Design notes on a minibinder for a MarR family regulator

Target, a MarR family transcriptional regulator from Alloalcanivorax: MNKDTTVGLGLHDVARMLRREFDRRAREQGLTRARWQVLWNLTQREGIHQAALAEIMDVAPISLTRQLERLEQEGLVERRADATDRRRRRVYLTEQAAPALARLRELAMETRRQALDGIAAEDIETLTRVLRRMRANLCQRTDHTEQGE

Starting design, a 93-residue minibinder: MSLAEEIRELLRHWRALSEQKRRVAFRLFLALLRAAEEGLPPEESFWRVFDAPWEEAEEEGDPVEFSPEETAEIIRVALLMNRVVRRLREEAQ

Structure prediction before any mutation:
Amino acid sequence: MNKDTTVGLGLHDVARMLRREFDRRAREQGLTRARWQVLWNLTQREGIHQAALAEIMDVAPISLTRQLERLEQEGLVERRADATDRRRRRVYLTEQAAPALARLRELAMETRRQALDGIAAEDIETLTRVLRRMRANLCQRTDHTEQGE
Amino acid sequence: MSLAEEIRELLRHWRALSEQKRRVAFRLFLALLRAAEEGLPPEESFWRVFDAPWEEAEEEGDPVEFSPEETAEIIRVALLMNRVVRRLREEAQ
């Protein structure tokens, strides 16, 4: 196995394991994947109709309704009747969403610290620099698979 | 809430932030805006948006150690900025 293959496999594995550990920590604090994904979608789509949110998340409407009821009970979201169609609800974040997202960020940091435990500072610096270069290389090619445009 | 009221709320929270927190909040706002424009899947956008603004600040030499409360202040301002932009886009239609 050459160096390129070893790096590729390692990146895929570590990324998957980081996500798994984050999900575990979040779940232990009552923030199941479904629930934090609702909050996260709303950071970009606040005011969306509840039915449309269910479609974007590819979940059954009844399942989203239960998630929203719990999030509302915890004061993280609120639903408002649509001014033009009272049968429809729009979903909004509350002021409590920011503290909740800050807690999610903290869990992500804890996961990262676990993954980096015992690694020398200079190695972390080198890894960060290499990863940044790899991202730059890939971003320049993502807009066009062909030359020119 | 009217667009004017949302802008006033944004400005109130913005003015309460230190200059360092304002820089991180603005980076986070730009990351949210970029993620929405690119249409990234929720999982991918979460990891990219949630860490990059702090990483960028650290690389530029800014202190990035904030308490959970301070982090919430930063996030709140970024969300308010994103809300205002979204409202402006809706009214431009």

The site is mostly helical. It combines the target's aromatic Phe22, Trp36 and Trp40 with a stretch running from Ala98 to Met109. Arg19, Arg33, Arg105, Arg112 and Arg132 supply positive charge, and Glu46 and Glu95 negative charge. The binder meets this surface mainly with its third and fourth helices.

Every structure and binding effect described here comes from computation, and none from measurement. Each round alters the template, meaning the best design so far, and is judged against it.

Round 1. Alanine 36 to asparagine and tryptophan 47 to methionine leave predicted affinity about level. The binder's Asn36, in helix 2, turns a glancing contact with the target's Gln44 into packing and a backbone hydrogen bond. In helix 3, Met47 gives up the tryptophan's contacts with target Phe22 and Ala108. Either the effects cancel or neither matters much. The starting design remains the template.

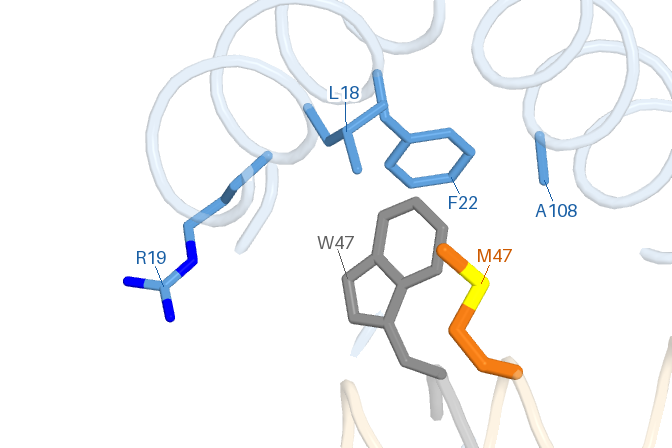
Tryptophan 47 to methionine near target Arg19, Phe22 and Ala108, with the old side chain gray, the new one orange and target residues blue. Throughout, dashed lines are the polar contacts of just the one model drawn; some don't hold up in repeat predictions, and the text doesn't count them.

Round 2. With glutamate 9 to arginine and phenylalanine 50 to methionine, predicted affinity rises. Position 9, in helix 1, had held a negative charge near the target's Glu95, and arginine replaces that repulsion with a salt bridge. In helix 3, Met50 keeps the packing against target Trp40, Leu101 and Arg105, loses Leu104, and adds a backbone hydrogen bond to Arg105. The binder's Pro42 also gains a backbone hydrogen bond to Trp40. Better charge pairing and a more flexible side chain may both help. Both changes enter the template.

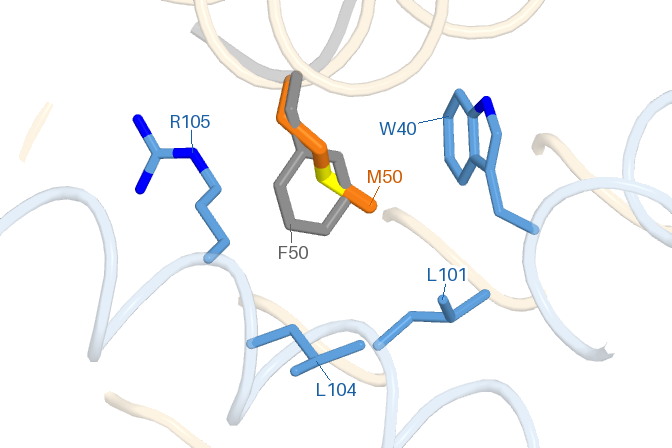
Phenylalanine 50 to methionine among target Trp40, Leu101, Leu104 and Arg105.

Round 3. Leucine 32 to phenylalanine and proline 42 to glutamate bring a predicted loss. The binder's Phe32, in helix 2, still lies against target Trp40 and now reaches Thr43, while its Glu42 keeps the proline's contacts with Trp40 and Asn41. Binder Arg9 loses some packing on target Glu95, but the contacts do little to explain the result. The template stands.

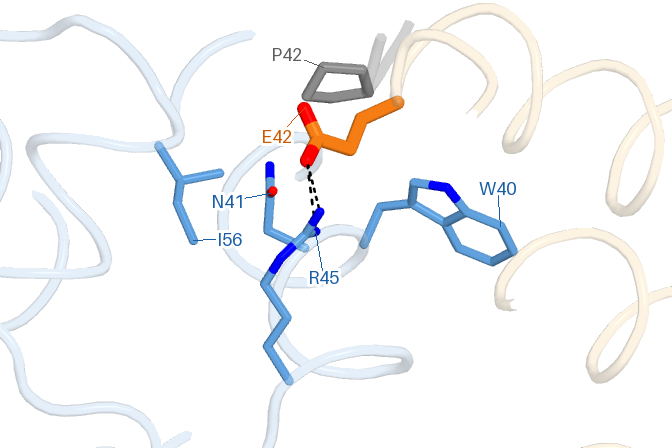
Proline 42 to glutamate beside target Trp40 and Asn41.

Round 4. After phenylalanine 46 to glutamate and alanine 72 to glutamine, predicted affinity falls. The binder's Phe46, in helix 3, had nestled among target Phe22, Trp36, Trp40 and Leu104. Glutamate forms a salt bridge with target Arg19 but loses Phe22 and Leu104, and a charge probably sits poorly among such nonpolar neighbors. Binder Gln72, in helix 4, adds target Ala102 to its Pro99 contact. The binder shifts, and its Pro42 and Ser45 lose their hydrogen bonds to Trp40. Neither change is kept.

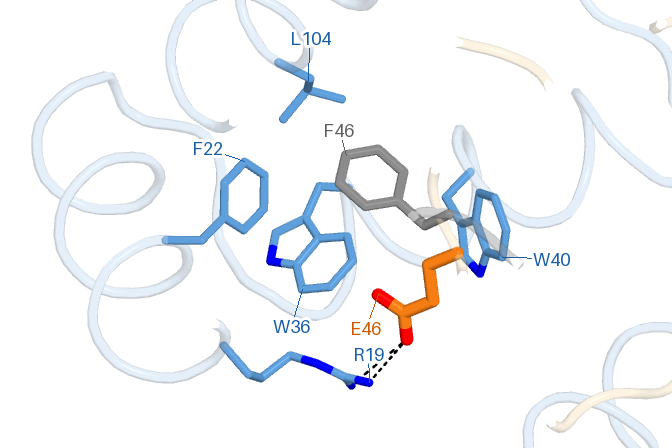
Phenylalanine 46 to glutamate with target Arg19, Phe22, Trp36, Trp40 and Leu104.

Round 5. Leucine 32 to isoleucine and arginine 83 to leucine cause a large predicted loss. The binder's Ile32 makes no lasting contact where leucine had touched target Trp40. In helix 4, Leu83 cannot replace the arginine's salt bridge with target Glu46 and only grazes Arg80. Binder Arg9, Trp47 and Arg76 also lose packing, so the disturbance spreads beyond the two positions. The template is unchanged.

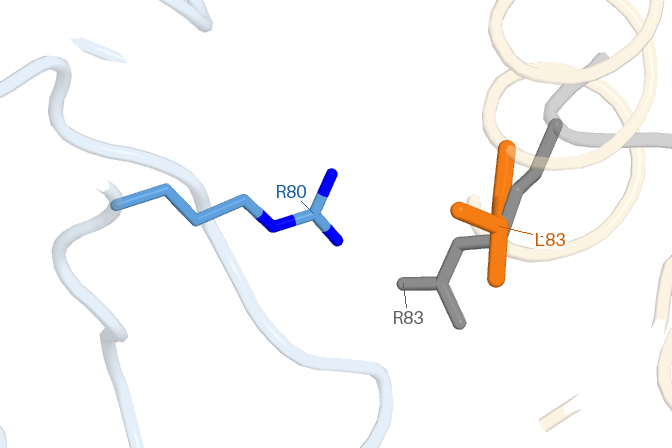
Arginine 83 to leucine near target Arg80, with the old binder laid onto the new pose.

Round 6. Leucine 32 to methionine and tryptophan 47 to aspartate make little difference to predicted affinity. The binder's Met32 leaves target Trp40 and merely brushes Gln44, and Asp47 drops the tryptophan's contacts with target Arg19, Phe22 and Ala108. Smaller contacts come and go elsewhere. Neither original side chain seems essential, which makes Arg83 the likelier source of the loss in round 5. The template stays.

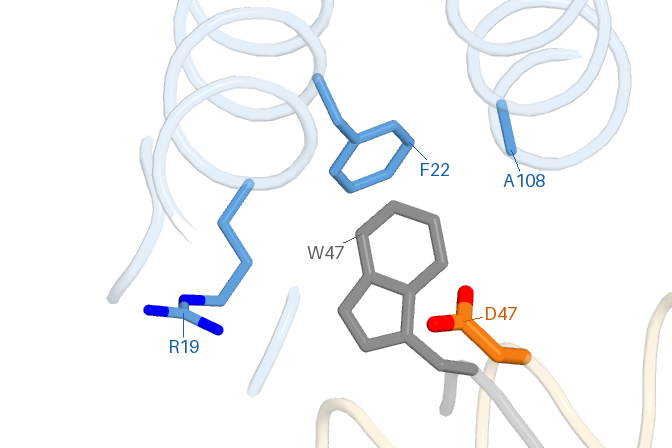
Tryptophan 47 to aspartate near target Arg19, Phe22 and Ala108.

Round 7. On changing phenylalanine 46 to isoleucine and tryptophan 47 to tyrosine, predicted affinity falls sharply. The binder's Ile46 retains target Trp36 and Trp40 but no longer reaches Phe22 or Leu104, and Tyr47 only skims target Arg135. The binder moves, and its Leu32 and Pro42 come away from Trp40. Since position 47 has tolerated two very different replacements, the smaller side chain at 46 is the stronger suspect. Both changes are dropped.

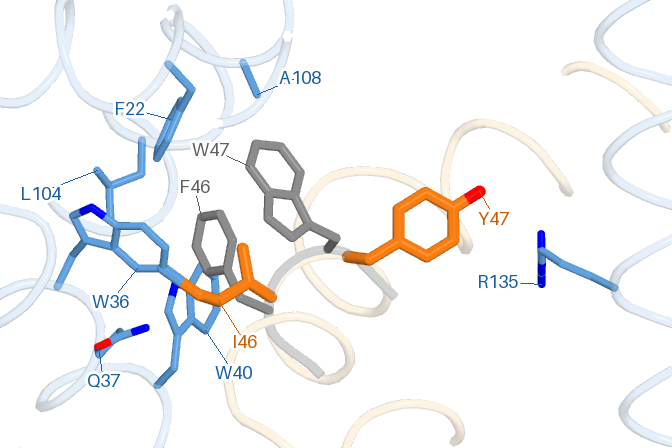
Phenylalanine 46 to isoleucine and tryptophan 47 to tyrosine, with target Phe22, Trp36, Trp40, Leu104 and Arg135.

Round 8. Leucine 32 to isoleucine, now with arginine 83 to valine, gives a steep predicted loss. The binder's Ile32 trades target Trp40 for Thr43, and Val83 has no stable partner in place of the salt bridge to target Glu46. Binder Glu43 also loses its salt bridge to target Arg33, and Met50 its hydrogen bond to Arg105. Arg83 again looks valuable, although both of its replacements come with Ile32, which could be harmful itself. The template carries on.

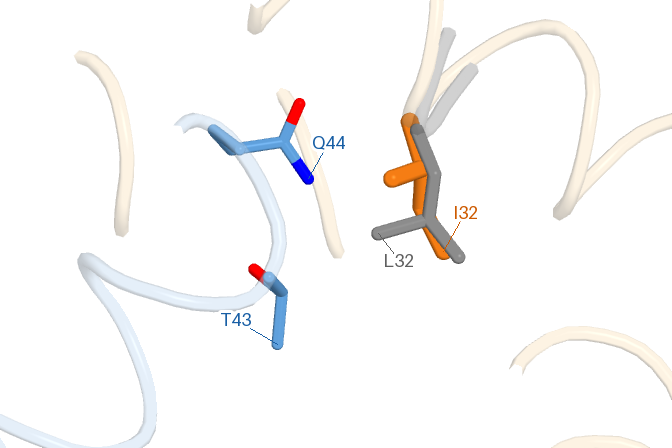
Leucine 32 to isoleucine near target Thr43 and Gln44, with the old binder laid onto the new pose.

Round 9. Methionine 50 to glutamate and tryptophan 54 to arginine make predicted affinity fall a long way. The binder's Glu50 touches target Arg105 and Ala108 but forms no salt bridge, and it loses Trp40, Leu101 and the backbone hydrogen bond. One turn along helix 3, Trp54 had rested on target Arg105, whereas Arg54 brings a positive charge close to target Arg112. Lost nonpolar packing and added repulsion plausibly compound each other. Neither change is adopted.

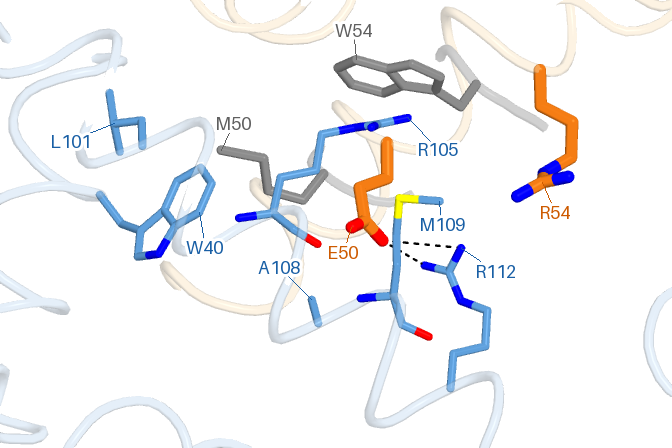
Methionine 50 to glutamate and tryptophan 54 to arginine, with target Trp40, Leu101, Arg105 and Arg112.

Round 10. For glutamate 43 to aspartate and phenylalanine 46 to tyrosine, the result is a predicted loss. The binder's Asp43, in helix 3, preserves the salt bridge with target Arg33. Tyr46 packs against target Trp36, Trp40 and Leu104 and hydrogen-bonds to the backbone of Leu104 and Arg105, but loses Phe22. The new bonds may not repay the cost of burying a hydroxyl, though the shorter Asp43 could also contribute. The template holds.

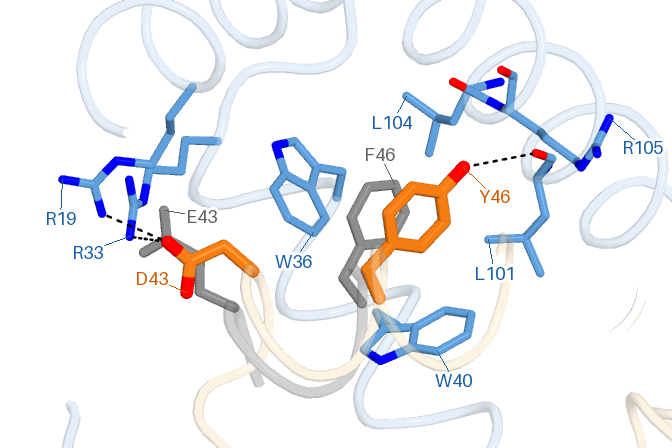
Phenylalanine 46 to tyrosine and glutamate 43 to aspartate, with target Arg33, Trp36, Trp40, Leu104 and Arg105.

Round 11. Methionine 1 to glutamine and alanine 72 to tryptophan produce a large predicted loss. The binder's first residue goes from no regular contact to a faint one with target Arg80. Trp72 adds target Ala98 to the alanine's Pro99 contact, while binder Arg76 loses Ala98 and Arg9 loses packing on Glu95. The bulky ring may crowd a place where helix 4 lies close to the target. The changes are set aside.

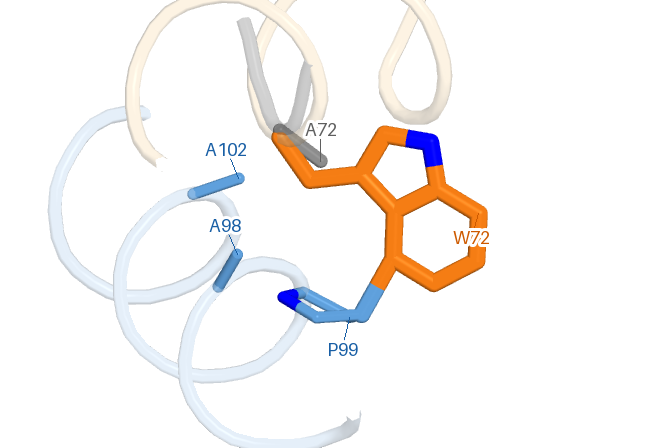
Alanine 72 to tryptophan against target Ala98, Pro99 and Ala102.

Round 12. Aspartate 51 to phenylalanine and proline 68 to glutamate deliver a predicted gain. In helix 3, the binder's Phe51 exchanges a salt bridge with target Arg112 for packing against Arg105, Ala108, Met109 and Arg112. The long stems of arginines can cradle a ring, so this charged patch also offers nonpolar surface. In helix 4, where proline hardly met the target, Glu68 lies against target Ala102 and forms a salt bridge with Arg103, despite the nearby negative Glu106. Binder Arg86 gains a salt bridge to target Glu46, while Leu32 leaves Trp40. Both changes join the template.

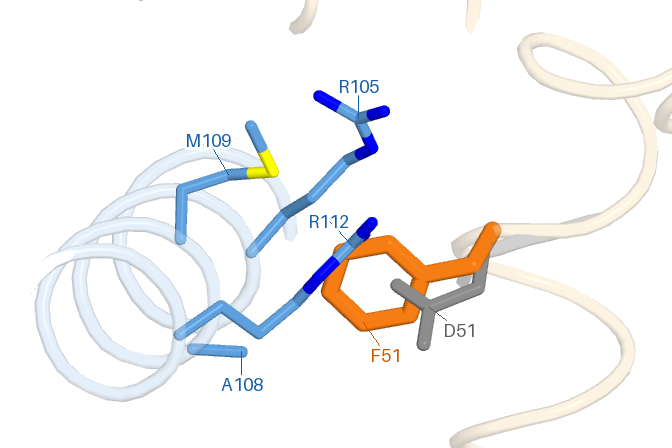
Aspartate 51 to phenylalanine among target Arg105, Ala108, Met109 and Arg112.

Round 13. With methionine 50 to arginine and isoleucine 75 to proline, predicted affinity falls steeply. The binder can no longer be placed reliably, so the new contacts are unknown. Its Met50 and Ile75 had both packed against target Leu101, with Ile75 also covering Ala98 and Ala102. Arginine would put a positive charge beside target Arg105, and proline is likely to distort helix 4. Either could be enough, and the template is retained.

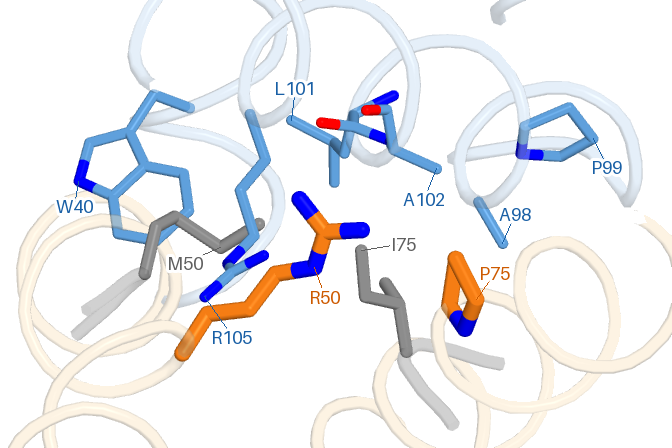
Methionine 50 to arginine and isoleucine 75 to proline near target Trp40, Ala98, Leu101, Ala102 and Arg105, with the variant laid onto the earlier design's pose.

Round 14. Glutamate 43 to leucine and glutamate 59 to lysine leave predicted affinity essentially unchanged. The binder's Leu43 gives up salt bridges with target Arg19 and Arg33 but packs against Arg19, Phe22 and Trp36. Lys59, in helix 3, turns a salt bridge with target Arg132 into a meeting of like charges. Nonpolar packing may offset the lost ion pairs, or these pairs may be worth little. The template stays as it is.

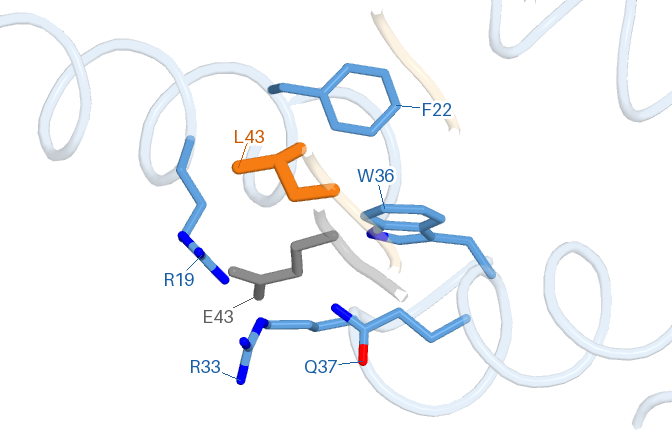
Glutamate 43 to leucine with target Arg19, Phe22, Arg33 and Trp36.

Round 15. Tryptophan 47 to leucine and arginine 76 to isoleucine give no clear predicted gain or loss. The binder's Leu47 loses target Phe22 and keeps only a trace of contact with Ala108, again suggesting that the tryptophan is dispensable. In helix 4, Ile76 swaps a salt bridge with target Glu95 for packing on Ala98. Binder His13 picks up a hydrogen bond to Glu95, which may compensate. Neither change is carried forward.

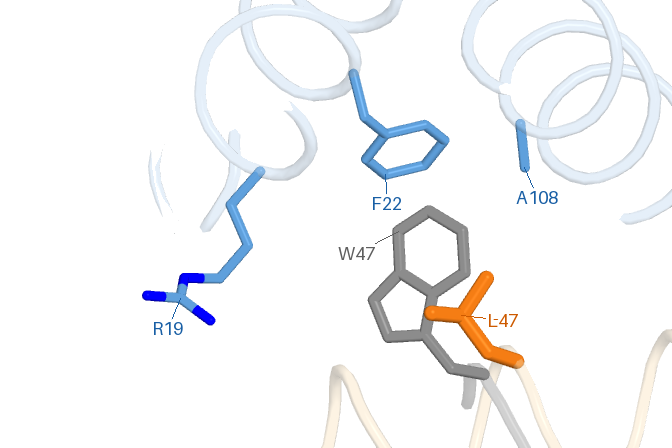
Tryptophan 47 to leucine near target Arg19, Phe22 and Ala108.

Round 16. When methionine 50 to phenylalanine and glutamate 68 to proline restore two starting residues, predicted affinity falls. The binder's Phe50 keeps target Trp40, Leu101 and the backbone hydrogen bond to Arg105, but no longer packs against that arginine. Pro68 forfeits the salt bridge with target Arg103 and scarcely reaches Ala102. At least one of Met50 and Glu68 therefore appears to contribute, and the template keeps both.

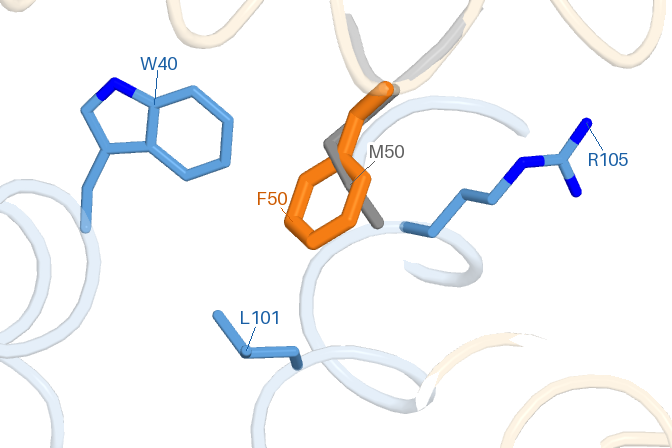
Methionine 50 to phenylalanine with target Trp40, Leu101 and Arg105.

Round 17. Phenylalanine 46 to isoleucine and methionine 50 to tyrosine lead to a heavy predicted loss. As in round 7, the binder's Ile46 falls short of target Phe22 and Leu104. Tyr50 holds on to target Trp40 and Arg105 but loses Leu101. Binder Trp47 also leaves Phe22, and Arg76 loses its salt bridge to Glu95. Thinner packing at two neighboring central positions is a likely cause. Both changes are discarded.

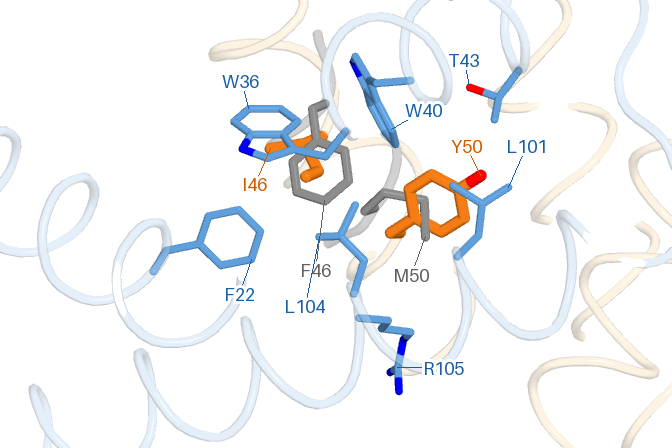
Methionine 50 to tyrosine and phenylalanine 46 to isoleucine, with target Phe22, Trp36, Trp40, Leu101, Leu104 and Arg105.

The best design overall is the template from round 12: MSLAEEIRRLLRHWRALSEQKRRVAFRLFLALLRAAEEGLPPEESFWRVMFAPWEEAEEEGDPVEFSEEETAEIIRVALLMNRVVRRLREEAQ

It differs from the start by glutamate 9 to arginine, phenylalanine 50 to methionine, aspartate 51 to phenylalanine and proline 68 to glutamate. Its predicted affinity is higher than the starting design's, and its interface is modelled with confidence.

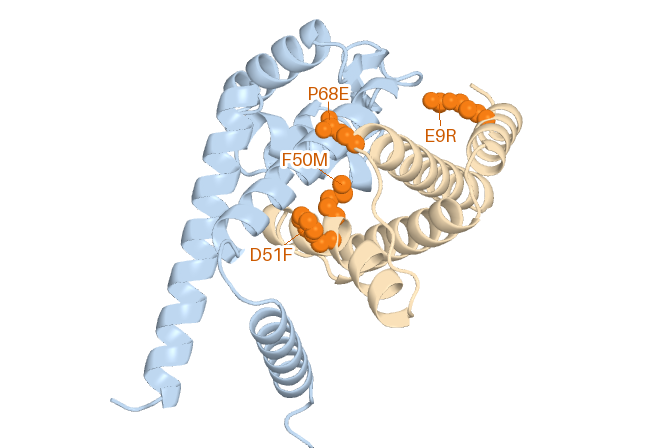
The whole final complex, with the target pale blue, the binder pale orange and the side chains that differ from the start as orange spheres.

The predictions favor a nonpolar center on the binder's helix 3, though every change was made in a pair and individual roles are inferred. Position 46 does best as phenylalanine, the only residue tried there that reaches target Phe22 as well as Trp36, Trp40 and Leu104. Position 50 does best as methionine, spanning target Trp40, Leu101 and Arg105. An aromatic ring at 51 suits the surface from target Arg105 to Arg112, with binder Trp54 alongside. On helix 4, the favored designs keep a small Ala72 against target Pro99 and a nonpolar Ile75 against Ala98, Leu101 and Ala102.

Around this center, the predictions favor complementary charges: binder Arg9 for target Glu95, Glu68 for target Arg103 and Arg83 for target Glu46. Binder positions 43, 47, 59 and 76 appear more forgiving. The choices to avoid, all associated with predicted losses, are smaller or polar side chains at 46, charges or tyrosine at 50, a positive charge at 54, bulk at 72, proline at 75, and isoleucine at 32 combined with removal of Arg83.